Substitutions in a minibinder against Legionellales ferrous iron transport protein A

The starting design is an 85-residue minibinder modelled with one strand paired along a strand of its target, ferrous iron transport protein A from Legionellales. All structures and outcomes here are computed, with the binding verdicts drawn from predicted complexes rather than measurements.

Target: MQAIKLVSGQCYRLVSFANTPKSYKNRLMAMGITRGVVIQVVRQAPLGCPIQIEVRGISLTLRRADIATIEWEAM

Starting design: DNNYVGLSLIDSDGKLIRLKFLDMPGPYYFEQKGIRVDVKFDEKERIFTVTAPKSIKKELVKAKNAKILSVEEKDGKLIITLKAQ

In silico complex, binder last:
Amino acid sequence: MQAIKLVSGQCYRLVSFANTPKSYKNRLMAMGITRGVVIQVVRQAPLGCPIQIEVRGISLTLRRADIATIEWEAM
Amino acid sequence: DNNYVGLSLIDSDGKLIRLKFLDMPGPYYFEQKGIRVDVKFDEKERIFTVTAPKSIKKELVKAKNAKILSVEEKDGKLIITLKAQ
């Protein structure tokens, strides 16, 4: 398991959804967050606030809980 | 519950801004191509209030997975009100 802390300004590749609940996975995929995608972390707010990322020129907000168990690979 | 809101905005210079956001209370903002867009969500009414620069062409605002209730100019800003589905 690669438990990588996401750092603002850095890029990551989605390696595996791992134990992400199916409903969260479906929402992420509908937003364009699929296996092998490269994201850039734009901003992270602390408790209960969104994580803002950019994917292929689109800015997205995600809940921290939705991606808590995703396995990322640093680029 | 698996839904996200997609919002497409075009400014007077033809810059395309594409956003995808969740029904989270906010406030939070996006800044893309020098254009700032603020979002807040009223969980009780399930209404998004999106504030964008006046340079955004109100007739070209498009939303996915939400109903556009109004697009109004106020205090030099464009206020876009969306109903969550």

Binder R18, K20 and L22 form backbone hydrogen bonds with target S59 and T61. Binder Y4, K20 and L22 gather around M31 on a target helix, while binder M24, Y28 and F30 cover the surface around target P50, Q52 and T61. Each step is compared with the template, the best design so far.

Step 1 combines N2D, R18N and K20Y. Predicted binding is greatly reduced, and no reliable complex emerges. In the template, binder R18 lies against target I58, and K20 reaches past it to hydrogen-bond with the backbone of target M31. A rigid tyrosine may not reproduce that reach, though any of the three could be responsible.

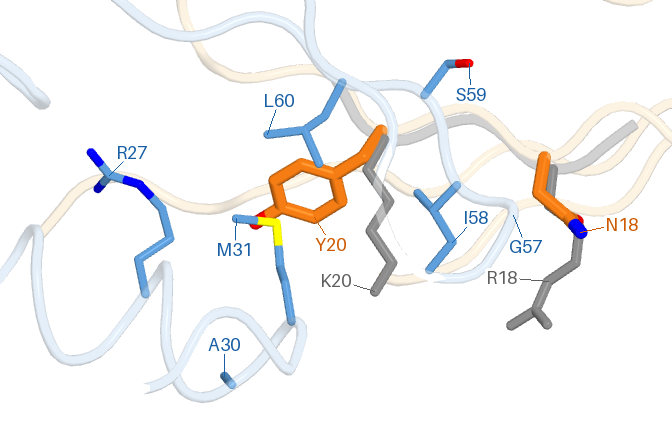
K20Y and R18N near target M31, I58 and S59, with old side chains gray, new ones orange and target residues blue. Only one of the repeated predictions is pictured each time, with dashes for its possible hydrogen bonds; the text counts only contacts that most of the models share.

Step 2, L19A with M24Q, is a poorer predicted binder. Binder A19 rests against target S59, but Q24 keeps only methionine's contact with target R63, losing P50. Nearby, binder L22 loses its hydrogen bond to target T61 and its packing on T61 and R63. A polar amide plausibly suits the proline ring less well.

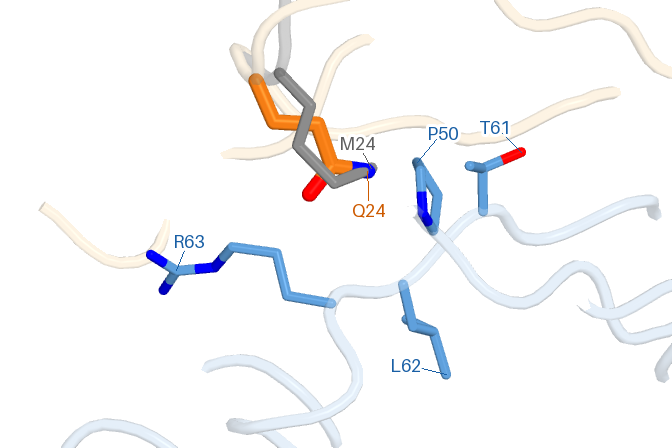
M24Q beside target P50 and R63.

Step 3 makes N2D, K20F and M24P, and the modelled interface deteriorates sharply, leaving no dependable pose. Phenylalanine cannot supply the side-chain hydrogen bond from binder K20 to target M31, while proline shortens the side chain at 24 and constrains its loop. Either could matter.

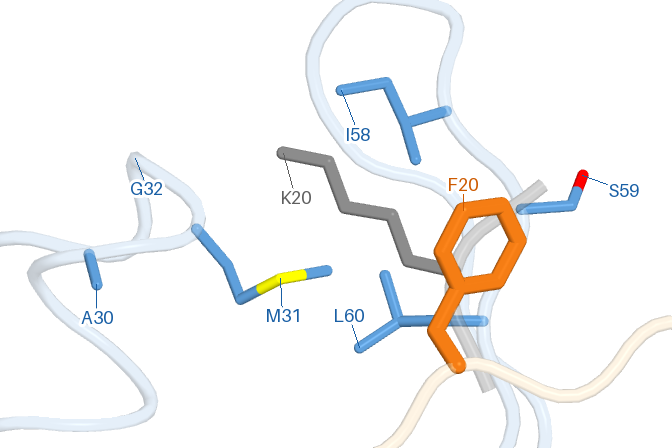
K20F near target M31, I58 and L60.

In step 4, N2E and M24S give a far poorer predicted binder, whose placement is uncertain. Binder N2 only grazes the target, so suspicion falls on serine, probably too small to span target P50 and R63.

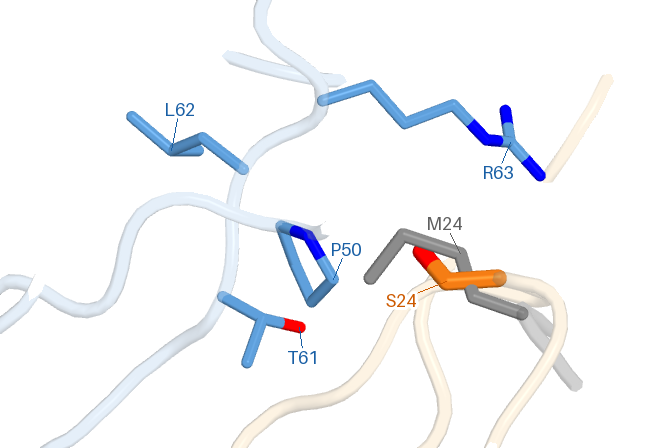
M24S near target P50 and R63.

Step 5 brings Y4W, K20R and D23P, which together are predicted to boost binding. Binder W4 gives up tyrosine's hydrogen bond to target A30 but spreads its larger ring over R27 as well as A30 and M31. Binder R20, long and positive like lysine, preserves all of its contacts. Binder P23 forfeits a salt bridge with target R63, while M24 gains contact with target C49. Broader packing may outweigh the lost polar bonds. This variant becomes the template.

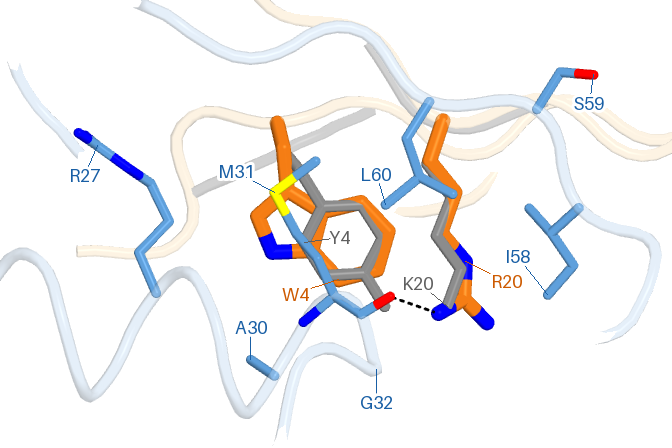
K20R and Y4W near target R27, A30, M31 and I58.

With M24F and Y28F in step 6, the modelled interface improves. Binder F24 keeps target P50 and R63 and exchanges C49 for T61, while F28 retains T61 but leaves P50. The backbone of binder P23 now hydrogen-bonds to target R63, although L22 stops packing against T61. A flat ring at 24 may fit this patch well, but the substitutions are not tested separately. Both enter the template.

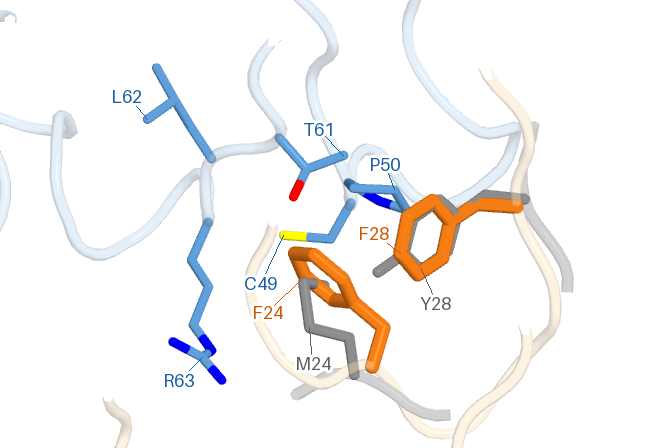
M24F and Y28F beside target P50, T61 and R63.

Step 7 introduces F21L, L22E and F28R. Predicted binding falls steeply, and the binder cannot be placed with confidence. In the template, binder F21 and F28 touch target T61, and L22 sits among target M31, L62 and R63. Two new charges and a lost ring probably disrupt this largely nonpolar packing.

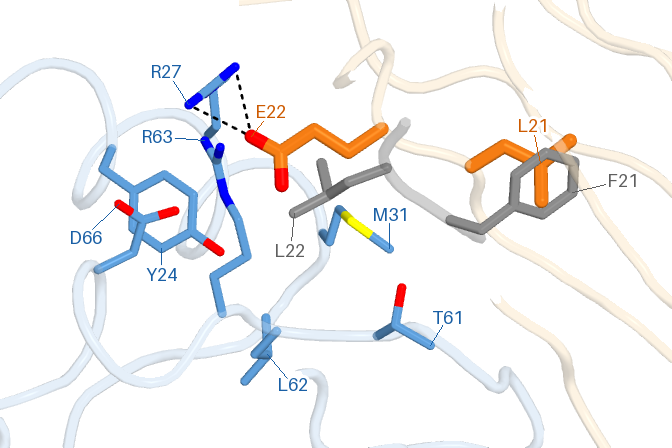
L22E and F21L near target M31, T61, L62 and R63.

Step 8, F24L with F30E, is a much poorer predicted binder and yields no trustworthy pose. Binder F30 normally lies across target Q52, S59, L60 and T61, where a carboxylate may be costly to bury. Leucine also offers less surface at 24.

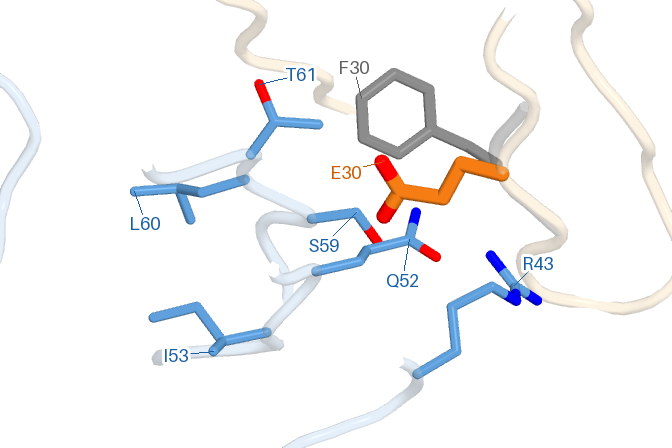
F30E near target Q52, S59 and T61, with the variant laid onto the earlier design's pose.

Step 9 pairs N2T with F30K, and is predicted to diminish binding severely, with no settled complex. Binder N2 has a backbone hydrogen bond to target R27 in the template, which threonine could in principle keep. Loss of the ring at binder position 30 seems the likelier cause, as neither charge has worked there.

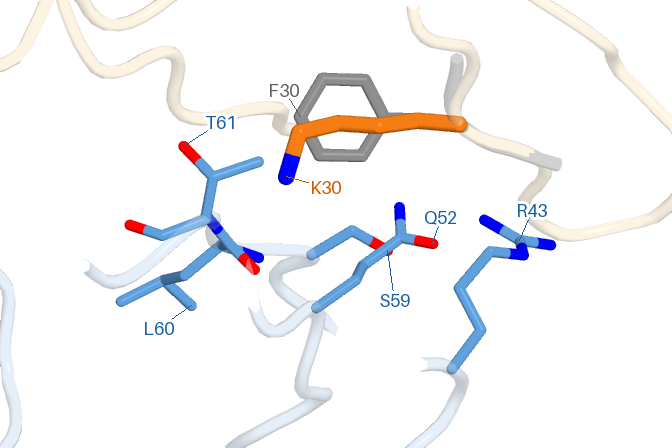
F30K near target Q52, S59 and T61, with the variant laid onto the earlier design's pose.

In step 10, E31Q and Q32F leave predicted binding much reduced and the pose unresolved. Binder E31 has no steady target contact, whereas Q32 hydrogen-bonds to target S59 and the backbone of G57. Phenylalanine can make neither bond, which may explain the decline.

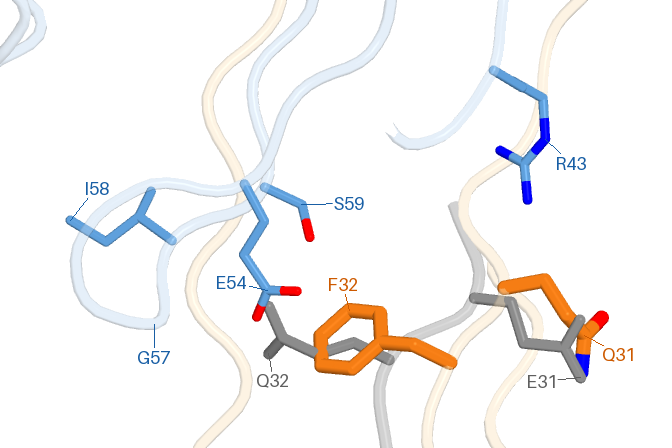
Q32F and E31Q near target G57 and S59, with the variant laid onto the earlier design's pose.

Step 11 tries L19M and Y29L. The modelled interface deteriorates greatly, and no convincing arrangement is found. Binder L19 only brushes the target, but Y29 lies against target R43 and bonds through its backbone to R43 and Q52. Leucine may be a poor substitute for a ring beside arginine.

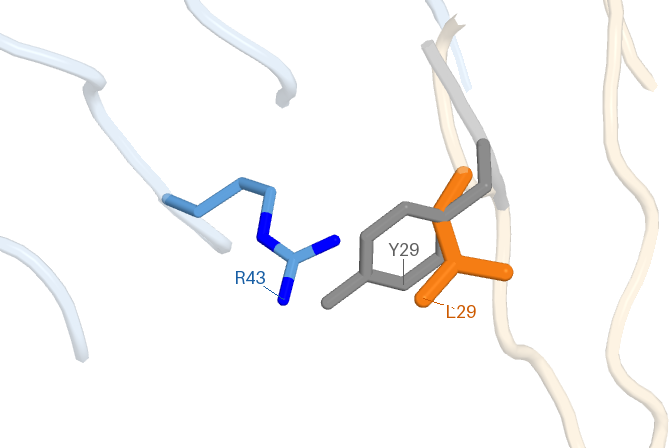
Y29L near target R43.

L19N and F24I, in step 12, make a far poorer predicted binder with no reliable placement. Branched isoleucine may not cover target P50, T61 and R63 as binder F24 does, and asparagine could unsettle the binder's pairing strand.

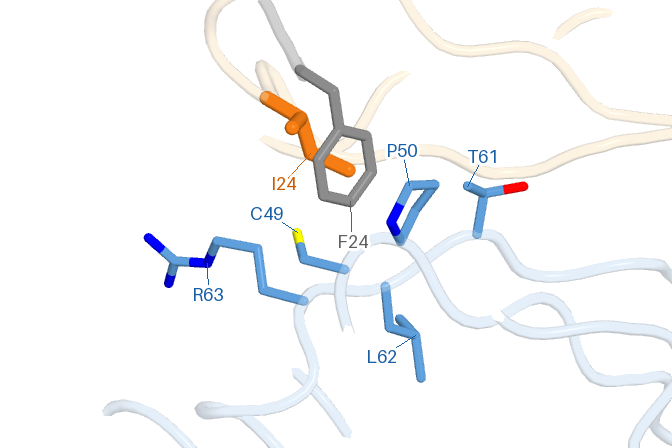
F24I near target P50, T61 and R63.

Step 13 combines N2T, R18K and F30Y. Predicted binding drops heavily, and the pose is in doubt. The added hydroxyl at binder position 30 may be hard to accommodate against the target strands, but lysine could also alter packing on target I58, and N2T remains a possible contributor.

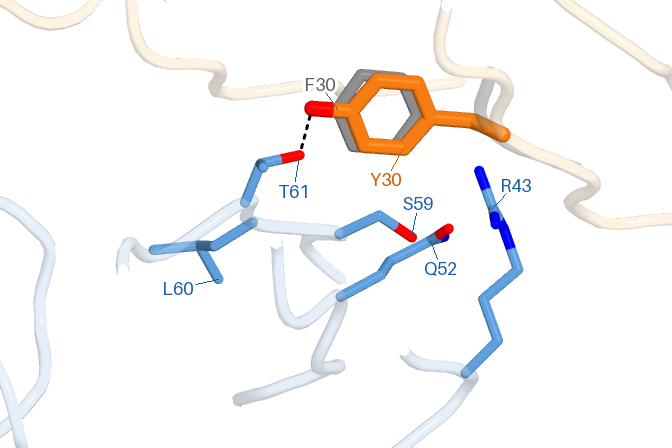
F30Y near target Q52, S59 and T61.

Step 14, D1N with Y29R, is predicted to diminish binding greatly. Binder position 1 loses a faint contact with target R27. Binder R29 keeps the backbone bonds to target R43 and Q52 but no longer packs on R43, perhaps because like charges repel. Binder F21 and F28 lose target T61, although L22 regains it, and the bond from binder P23 to target R63 disappears.

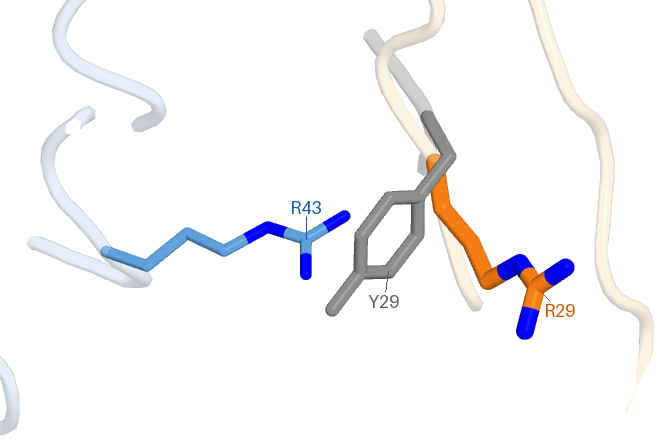
Y29R beside target R43.

With N2E and R18I in step 15, predicted binding is reduced. Binder E2 trades a backbone bond to target R27 for a salt bridge with R63, and I18 keeps arginine's contacts with target I58 and S59. Elsewhere, binder R20 loses its packing on target L60, and binder Y29 and Q32 lose hydrogen bonds to target Q52 and S59. The salt bridge apparently cannot offset these losses.

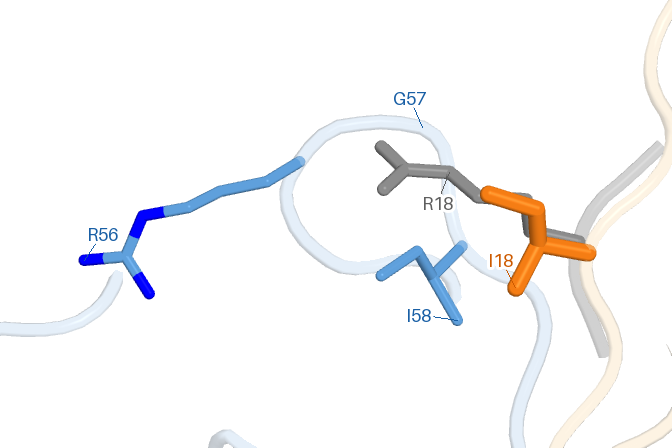
R18I beside target G57 and I58.

Step 16 makes N2W and F21K, giving a much poorer predicted binder without a credible pose. Lysine removes the ring that binder F21 sets against target T61, and tryptophan adds bulk near target R27. Their effects cannot be separated.

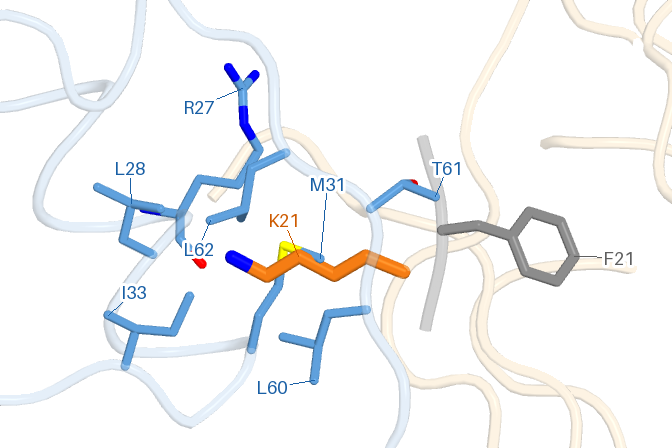
F21K near target L60, T61 and L62, with the variant laid onto the earlier design's pose.

In step 17, N2D and F48H are predicted to boost binding. Binder D2 loses the backbone bond to target R27 and now only skims it, and W4 also stops packing there. Binder position 48 has no steady target contact before or after. Aspartate may complement the nearby arginine's charge, but the contacts do not explain the gain. Both substitutions are kept.

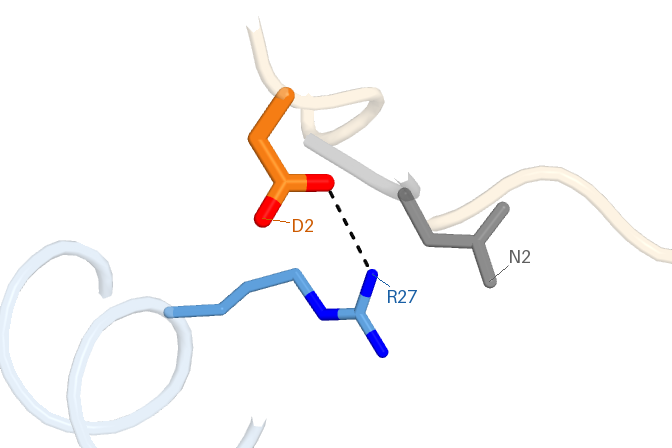
N2D near target R27, with the old binder laid onto the new pose.

That design is the best overall. It carries N2D, Y4W, K20R, D23P, M24F, Y28F and F48H, has a confidently modelled interface, and is a far better predicted binder than the start.

Final design: DDNWVGLSLIDSDGKLIRLRFLPFPGPFYFEQKGIRVDVKFDEKERIHTVTAPKSIKKELVKAKNAKILSVEEKDGKLIITLKAQ

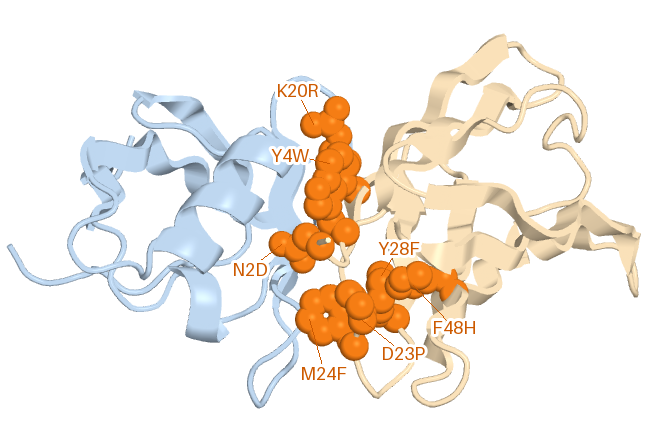
The final complex, with the target pale blue, the binder pale orange and side chains that differ from the start as orange spheres.

For this target, the predictions favor backbone pairing from binder positions 18, 20 and 22 to target S59 and T61, surrounded by nonpolar packing. Around target M31, they favor a large ring at binder position 4, a long hydrogen-bond donor at 20 and leucine at 22. Phenylalanines at binder positions 21, 24, 28 and 30 surround target T61, with F24 and F28 also covering P50. Binder Y29 suits target R43, and binder Q32 supplies hydrogen bonds to target S59 and, in the final model, E54.

The predictions disfavor variants with rings at binder positions 20 or 32, small, polar or branched side chains at 24, replacements for Y29 or F30, or charges within the nonpolar cluster. A salt bridge to target R63 appears dispensable. Since every step changes several residues, these preferences remain inferences from combinations.